Researcher: An arginine near the start of the target's chain stands beside a helical surface rich in alanine and leucine. The target is a Fido domain-containing protein from Noviherbaspirillum: MNLRSIDAEALLIACLDNVGDAATEPAYDSSRLQAALLYPVHIAASGRADVAAMTVAHARGIVEHQPFRGDNTHAALVSMELFLALNGWAVTAPRDAWENIVTRFAQNLCTHEELANWLRVNL

Our first reference, the design to beat, is a 67-residue minibinder: DEELEERRERALQEFLIRLAEKGINKVYKKFYDNDDDDIDEDDLEYLISKIESRISKLRPIMFADFN

Predicted complex (target, then binder):
């Protein structure tokens, strides 16, 4: 099965909050964003990653490279949501639970495999 | 596969709805947290229209691969 990759422009539009704020400085670093999105592409090339592993790869890319000036944990969550939706999936667990485990993942209090296994139970 | 396309469409629509809801909630929270009774209706409409514009731009990108 060929999983669809997220588009950088789609991620930027989904992540950048324009509620009343006109940004005078770049809200993100283009080079870091490219690096963040390259990571899941490399994982996909292995041919062994399932939907859950690919979803975590998107979060890891964002968390590792910190492309946004603002809340990169939120951006990681949005990246996961967008990837899942592009491939016909959505997390079934309560929003609070999902936000909690993604936050713990971003703080290195939850491993890559732990988040992937959590997703496998909650997709 | 027609069933897979329907799943993608539903998942994408639900994603857009959640994104819009989050944006709207932030706008109302901004007004509520400001404790400012001078916020006029035109400012609220402008902020809501920016959320709608964002969804409008995002939709064609997300659905670009539907043939």
């Amino acid at each position: 099965m060929n999983l669809r990759s997220i588009d950088a422009e789609a991620l930027l539009i989904a992540c950048l909050d324009n509620v009343g704020d006109a940004a005078t400085e770049p809200a993100y670093d283009s080079s870091r964003l490219q690096a963040a999105l390259l990571y899941p592409v490399h994982i996909a090339a292995s041919g062994r990653a399932d939907v859950a592993a690919m979803t975590v790869a998107h979060a890891r890319g964002i968390v590792e490279h910190q492309p946004f000036r603002g809340d990169n944990t939120h951006a990681a969550l949005v990246s996961m949501e967008l990837f899942l939706a592009l491939n016909g999936w959505a997390v079934t667990a309560p929003r609070d639970a999902w936000e909690n485990i993604v936050t713990r993942f971003a703080q290195n209090l939850c491993t890559h495999e732990e988040l992937a296994n959590w997703l496998r139970v909650n997709l | 596969d027609e069933e897979l396309e329907e799943r993608r469409e539903r998942a994408l629509q639900e994603f857009l709805i959640r994104l819009a809801e989050k944006g709207i909630n932030k706008v109302y929270k901004k007004f509520y947290d400001n404790d400012d009774d001078d916020i006029d209706e035109d400012d609220l409409e402008y902020l809501i229209s920016k959320i709608e514009s964002r969804i409008s731009k995002l939709r064609p990108i997300m659905f670009a691969d539907f043939n």

Modeller: Every structure and binding effect we discuss is computed rather than measured.

Researcher: Claim: the mutant combining p.Phe15Ala and p.Leu58Phe binds better than the reference. Agree or disagree?

Modeller: Disagree; it is predicted to bind far worse. The binder's Phe15, in helix 1, lies against target Glu81, Leu82 and Ala85, while its Leu58, in helix 2, covers target Ala10, Ile13 and Ala14. The mutant cannot be placed reliably. Losing one ring may leave a hollow and adding another may crowd the interface, but the effects cannot be separated here.

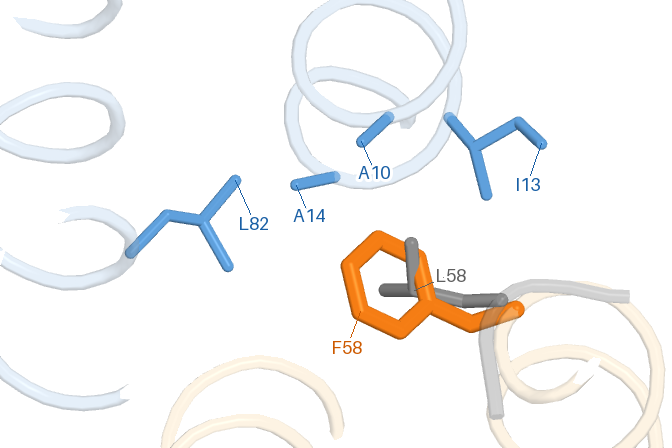
The p.Leu58Phe edit, with the old side chain gray, the new one orange, and target Ala10, Ile13, Ala14 and Leu82 blue. Only one of the repeated predictions is pictured each time, with dashes for its possible hydrogen bonds; the text goes by what most predictions agree on, which may be fewer bonds.

Researcher: Does p.Lys26Ala improve binding?

Modeller: No; predicted binding is neither better nor worse. Lys26, in binder helix 1, forms a salt bridge with target Asp17 and touches target Val19. Alanine only grazes that valine. The bridge seems dispensable, perhaps because water competes for both charges.

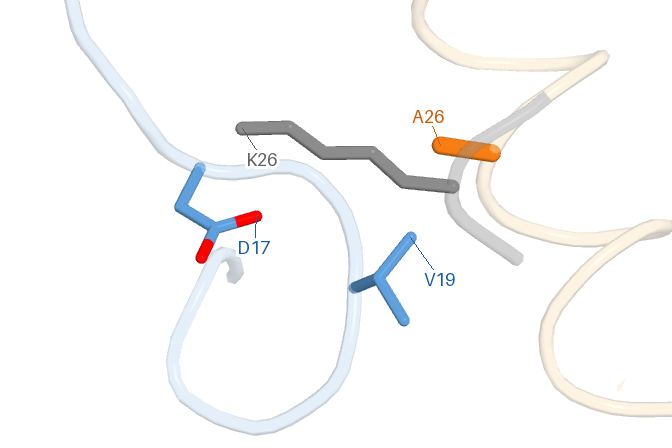
The p.Lys26Ala edit beside target Asp17 and Val19.

Researcher: How does p.Phe15Glu with p.Leu19Asn look?

Modeller: Very poor; modelled binding deteriorates sharply. In the reference, binder Leu19 rests on target Ala14, a helical turn from binder Phe15. No dependable bound arrangement emerges for the mutant. Burying polar groups in place of these hydrophobic ones is probably costly, though neither edit can be blamed alone.

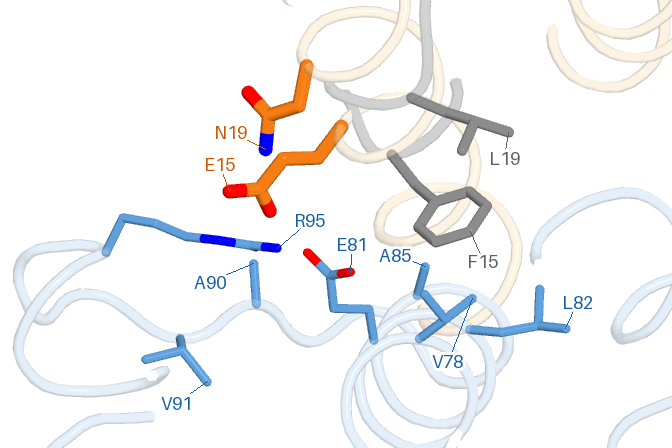
The p.Phe15Glu and p.Leu19Asn mutant laid onto the reference pose, near target Val78, Glu81, Leu82 and Ala85.

Researcher: Could p.Lys50Arg give a tighter hold?

Modeller: No, the predicted hold stays similar. At this helix 2 position, arginine keeps lysine's contact with target Asn18 and also reaches target Ala22, while binder Leu47 loses target Val19. The charge is unchanged, and the exchange of contacts appears roughly even.

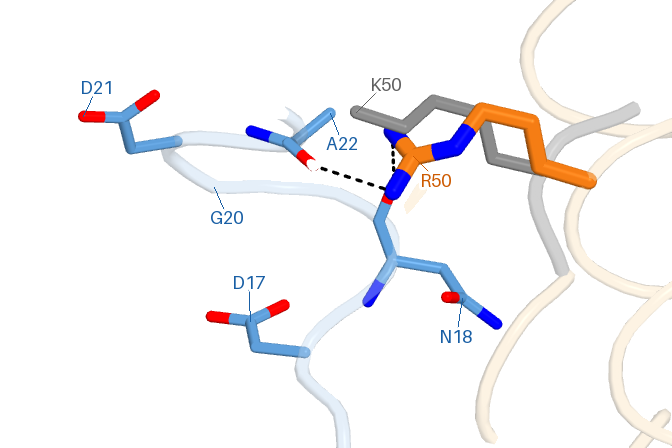
The p.Lys50Arg edit near target Asp17, Asn18 and Ala22.

Researcher: Is p.Phe15Leu predicted to strengthen or weaken binding?

Modeller: To weaken it greatly. Leucine is still hydrophobic, yet this edit alone leaves the binder without a convincing placement. I infer that spanning target Glu81, Leu82 and Ala85 takes the reach and flat face of phenylalanine.

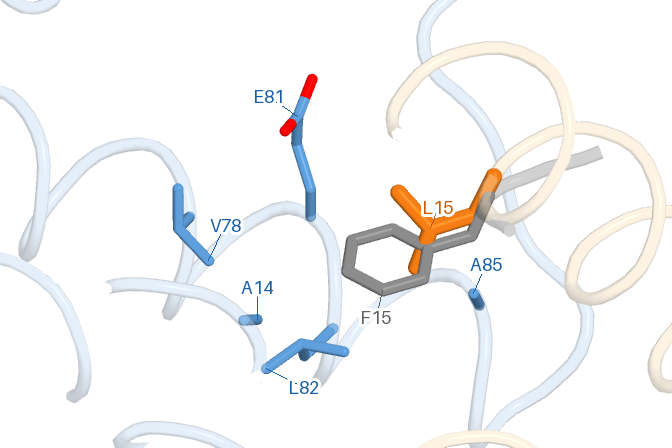
The p.Phe15Leu edit among target Ala14, Val78, Glu81, Leu82 and Ala85.

Researcher: Claim: p.Arg8Trp makes a better binder. Agree?

Modeller: I disagree; computed binding is worse. Arg8, in binder helix 1, hydrogen-bonds to the backbone of target Leu86 and lies along target Asn87 and Gly88. Tryptophan removes a like charge near target Arg4, but the mutant's position is uncertain. Arginine's bond and fit may outweigh that repulsion.

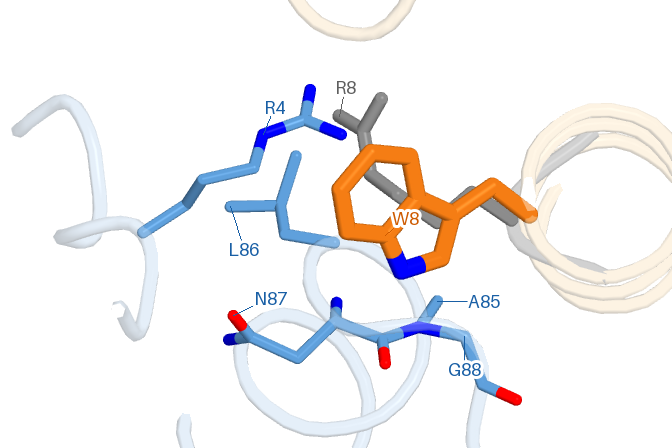
The p.Arg8Trp edit near target Arg4, Leu86, Asn87 and Gly88.

Researcher: Is p.Arg8Tyr together with p.Phe15Trp an improvement?

Modeller: No, a large predicted regression. There is no trustworthy complex from which to read new contacts. Tyrosine may fail to reproduce the bond to target Leu86, and tryptophan may be too bulky against target Leu82 and Ala85; either or both could be responsible.

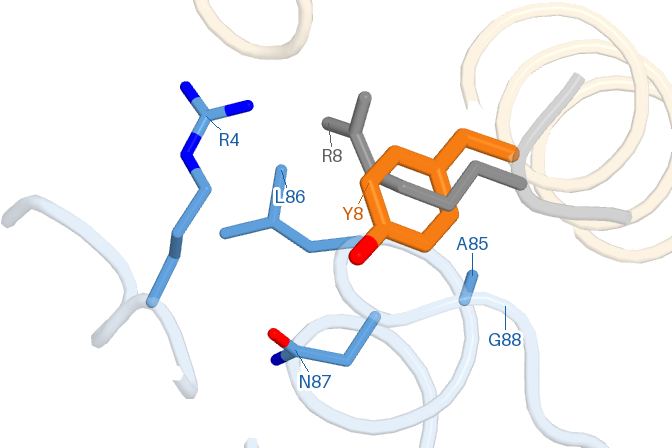
The p.Arg8Tyr edit near target Arg4, Leu86, Asn87 and Gly88.

Researcher: How does p.Leu12Met look for binding?

Modeller: Promising: predicted binding improves, and this mutant becomes the reference. Leucine at this helix 1 position touches target Ala85 and Leu86, whereas methionine touches only Leu86. Elsewhere, binder Arg54 gains hydrogen bonds to the backbone of target Ile13 and Ala14. The backbone of binder Met62 bonds to target Arg4, which binder Arg8 stops leaning on. Flexible, unbranched methionine may let both helices settle more favorably.

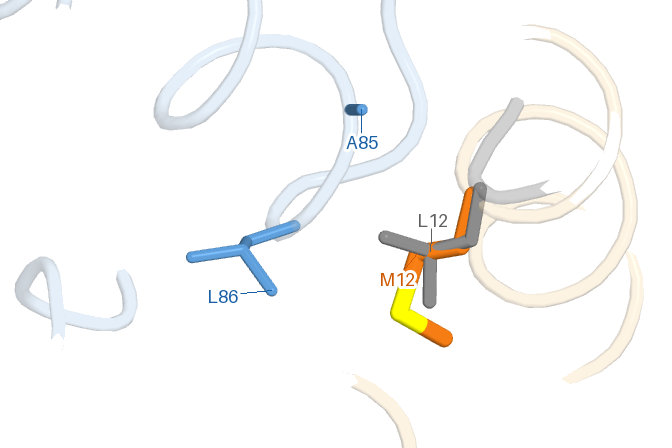
The p.Leu12Met edit beside target Ala85 and Leu86.

Researcher: Could p.Asn67Gln tighten the hold?

Modeller: No, the expected hold is much the same. This is the binder's last residue, and neither amide makes lasting contact with the target, so the extra length presumably has nothing to engage.

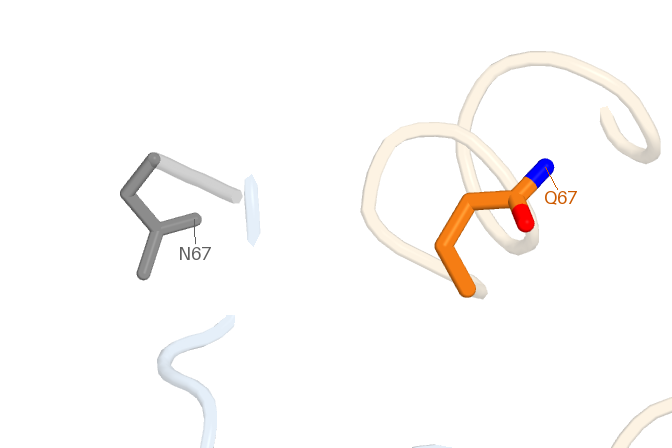
The p.Asn67Gln edit, with the old binder laid onto the new pose and no target residue close enough to draw.

Researcher: Does p.Arg7Lys with p.Arg54Leu strengthen or weaken binding?

Modeller: It is predicted to weaken it. In binder helix 1, lysine still touches target Gly88 but loses arginine's hydrogen bond to that backbone and its contact with target Trp89. In helix 2, leucine meets target Ala10 and Ile13 but cannot make arginine's bonds to the target backbone. The binder shifts, its Lys26 loses the salt bridge, and its Leu58 leaves target Ala10 and Ile13. Lost hydrogen bonds at either edited position could explain the decline.

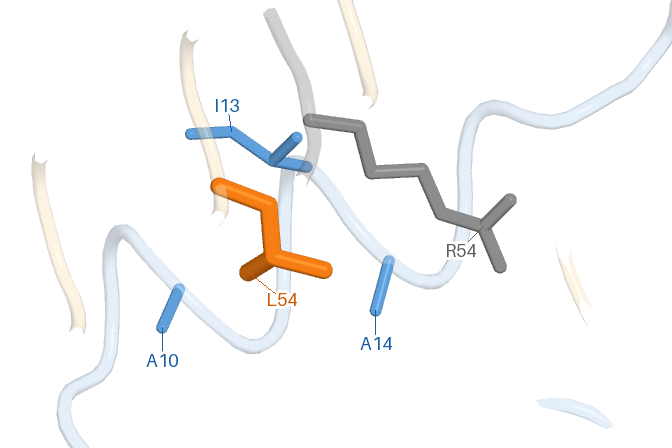
The p.Arg54Leu edit near target Ala10, Ile13 and Ala14, with the old binder laid onto the new pose.

Researcher: Claim: p.Ile61Leu beats the reference. Agree or disagree?

Modeller: Disagree; predicted binding is about equal. In binder helix 2, leucine keeps target Glu9 and Ala10, drops target Asp7, and bonds through its backbone to target Arg4. Binder Arg54 also gains a bond to the backbone of target Leu16. Either isomer seems adequate here.

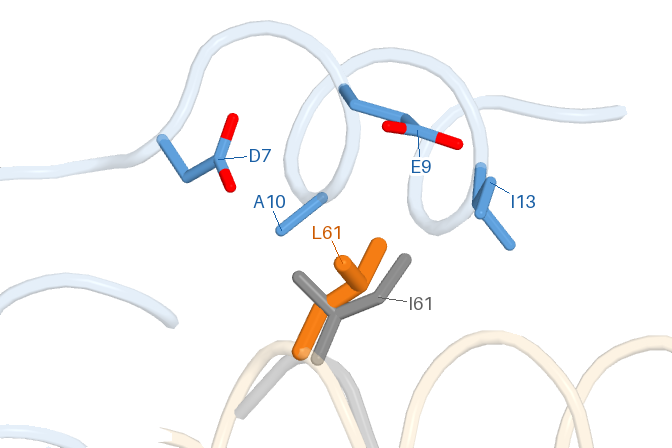
The p.Ile61Leu edit among target Asp7, Glu9, Ala10 and Ile13.

Researcher: Does p.Asp65Ile represent an improvement?

Modeller: No, a regression in computed binding. Asp65, in the binder's tail, only brushes target Arg4 in the reference, though they form a salt bridge in the starting design. Isoleucine makes no persistent contact, and binder Met62 loses its backbone bond to that arginine. A nearby negative charge may help hold the arginine in place.

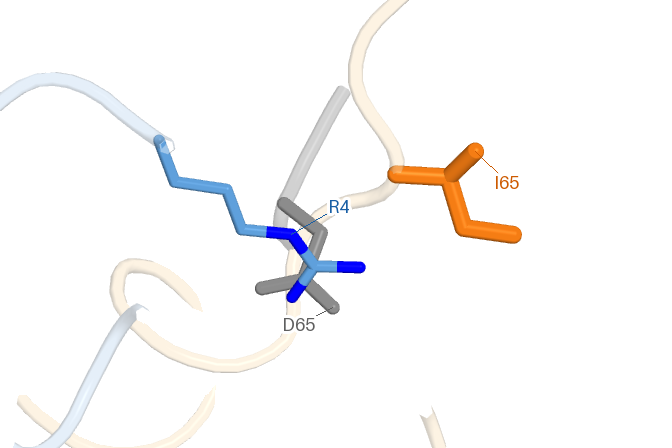
The p.Asp65Ile edit beside target Arg4.

Researcher: How do p.Gly23Ala and p.Asp35Gly look together?

Modeller: Promising: modelled binding improves, so both join p.Leu12Met in the reference. Neither position steadily touches the target before or after, though binder Arg54 gains a hydrogen bond to the backbone of target Leu16. Alanine may stabilize binder helix 1, and glycine may ease the following loop, but direct contacts don't explain the gain and neither edit is isolated.

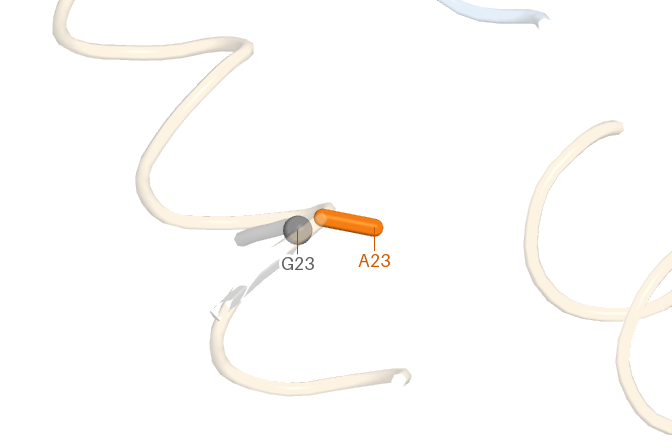
The p.Gly23Ala edit, with no target residue close enough to draw.

Researcher: Could p.Glu45Leu with p.Arg54Leu give a tighter hold?

Modeller: No, a far looser predicted hold. Position 45, in binder helix 2, stays out of the interface. At 54, hydrogen bonds to the backbone of target Ile13, Ala14 and Leu16 give way to nonpolar contact with target Ala10, Ile13 and Ala14. The binder moves and its Leu58 loses that same patch. New salt bridges from binder Lys57 to target Asp7 and Glu9 apparently cannot compensate.

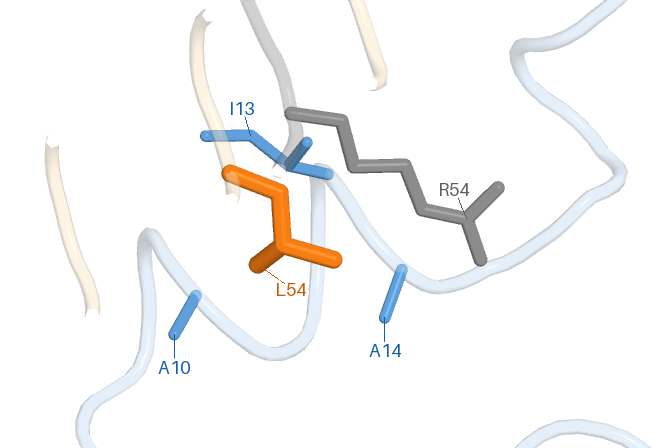
The p.Arg54Leu edit beside target Ala10, Ile13 and Ala14, with the old binder superposed on the new pose.

Researcher: Is p.Ile39Phe expected to strengthen or weaken binding?

Modeller: Neither; predicted binding stays about the same. In the binder's connecting loop, neither side chain keeps contact with the target, so the ring probably has nothing to add.

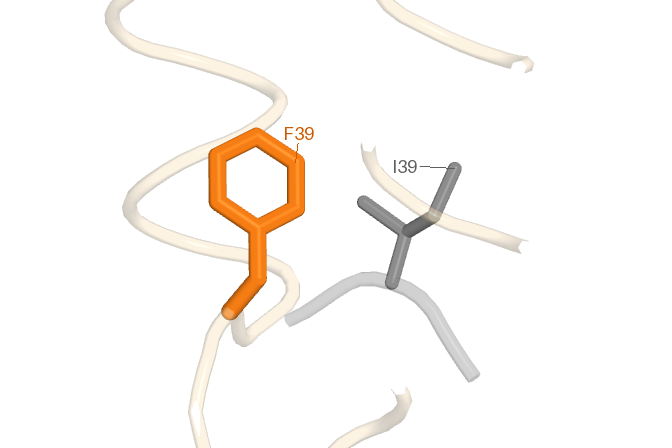
The p.Ile39Phe edit, with the old binder laid onto the new pose and no target residue near enough to show.

Researcher: Claim: p.Glu9Lys binds better than the reference. Agree?

Modeller: No, the two are predicted to be about equal. This position in binder helix 1 has no stable target partner with either charge. Binder Leu47 loses target Val19 and binder Ile61 loses target Ala10, seemingly at little cost.

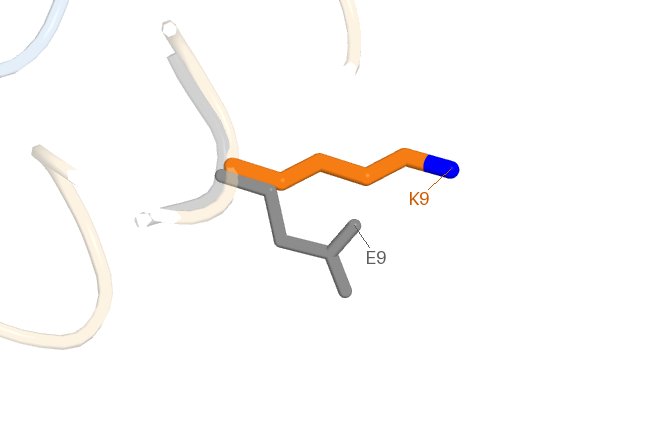
The p.Glu9Lys edit, with no target residue near enough to show.

Researcher: Does p.Arg54Leu alone improve binding?

Modeller: No, it is a severe predicted regression. Leucine again trades the backbone bonds for contact with target Ala10 and Ile13. The binder shifts, gaining the Lys57 bridges but losing links from its Arg8 to target Leu86, its Lys26 to target Asp17, and its Leu58 to target Ala10. This edit suffices for the damage, suggesting that arginine's hydrogen bonds keep the binder aligned.

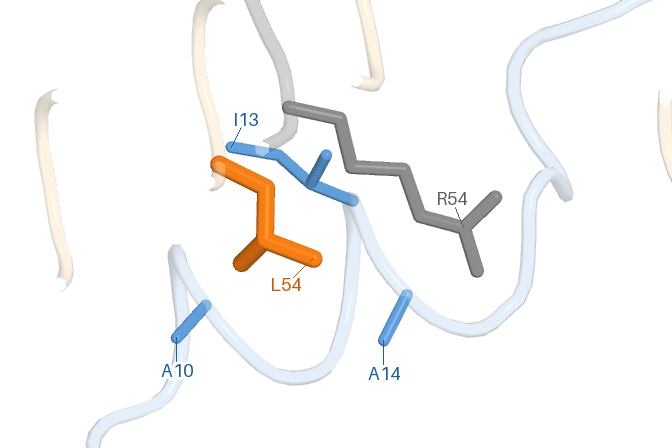
The p.Arg54Leu edit against target Ala10, Ile13 and Ala14, with the old binder overlaid on the new pose.

Researcher: How does p.Arg54Phe look?

Modeller: Very poor; computed binding falls steeply. The ring touches target Ile13 but has no hydrogen-bond donor. The binder is displaced, its Leu58 leaving target Ile13 and Ala14 and its Ile61 leaving target Asp7. A target helix ends here, and its exposed carbonyls probably need donors that hydrophobic bulk cannot replace.

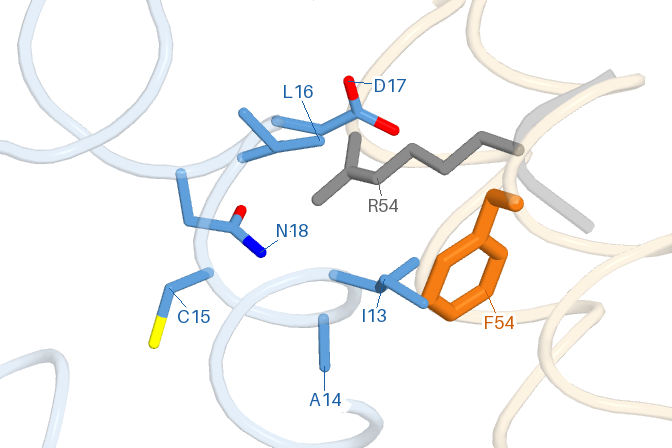
The p.Arg54Phe edit near target Ile13, Ala14, Leu16 and Asp17.

Researcher: Which design is best overall?

Modeller: The one carrying p.Leu12Met, p.Gly23Ala and p.Asp35Gly, which has a confidently modelled interface and is predicted to bind far better than the start: DEELEERRERAMQEFLIRLAEKAINKVYKKFYDNGDDDIDEDDLEYLISKIESRISKLRPIMFADFN

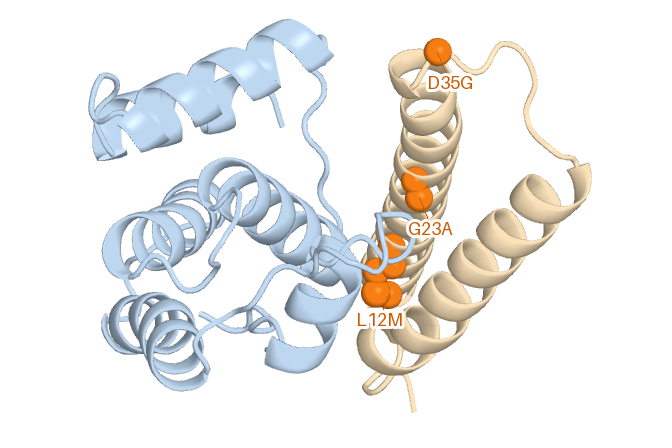
The whole final complex, with the target pale blue, the binder pale orange, and side chains that differ from the start as orange spheres.

Researcher: What does this target want from a binder?

Modeller: The predictions favor a fitted hydrophobic center flanked by hydrogen bonds to the target's backbone. The clearest needs are binder Phe15, lying across target Ala14, Glu81, Leu82 and Ala85, and binder Arg54, bonding to target Ile13, Ala14 and Leu16. They also favor the binder's Arg8 and flexible Met12 at target Leu86, and its acidic Asp65 near target Arg4. Binder Arg7 and Leu58 look worth keeping, and binder Ala23 with Gly35 helps, though that evidence comes only from paired edits.

They argue against shrinking binder position 15 or putting hydrophobic residues at 8, 54 or 65. Charge or extra bulk at 15 is also suspect, on paired evidence. The substitutions at binder positions 9, 26, 39, 50, 61 and 67 leave predicted binding about level.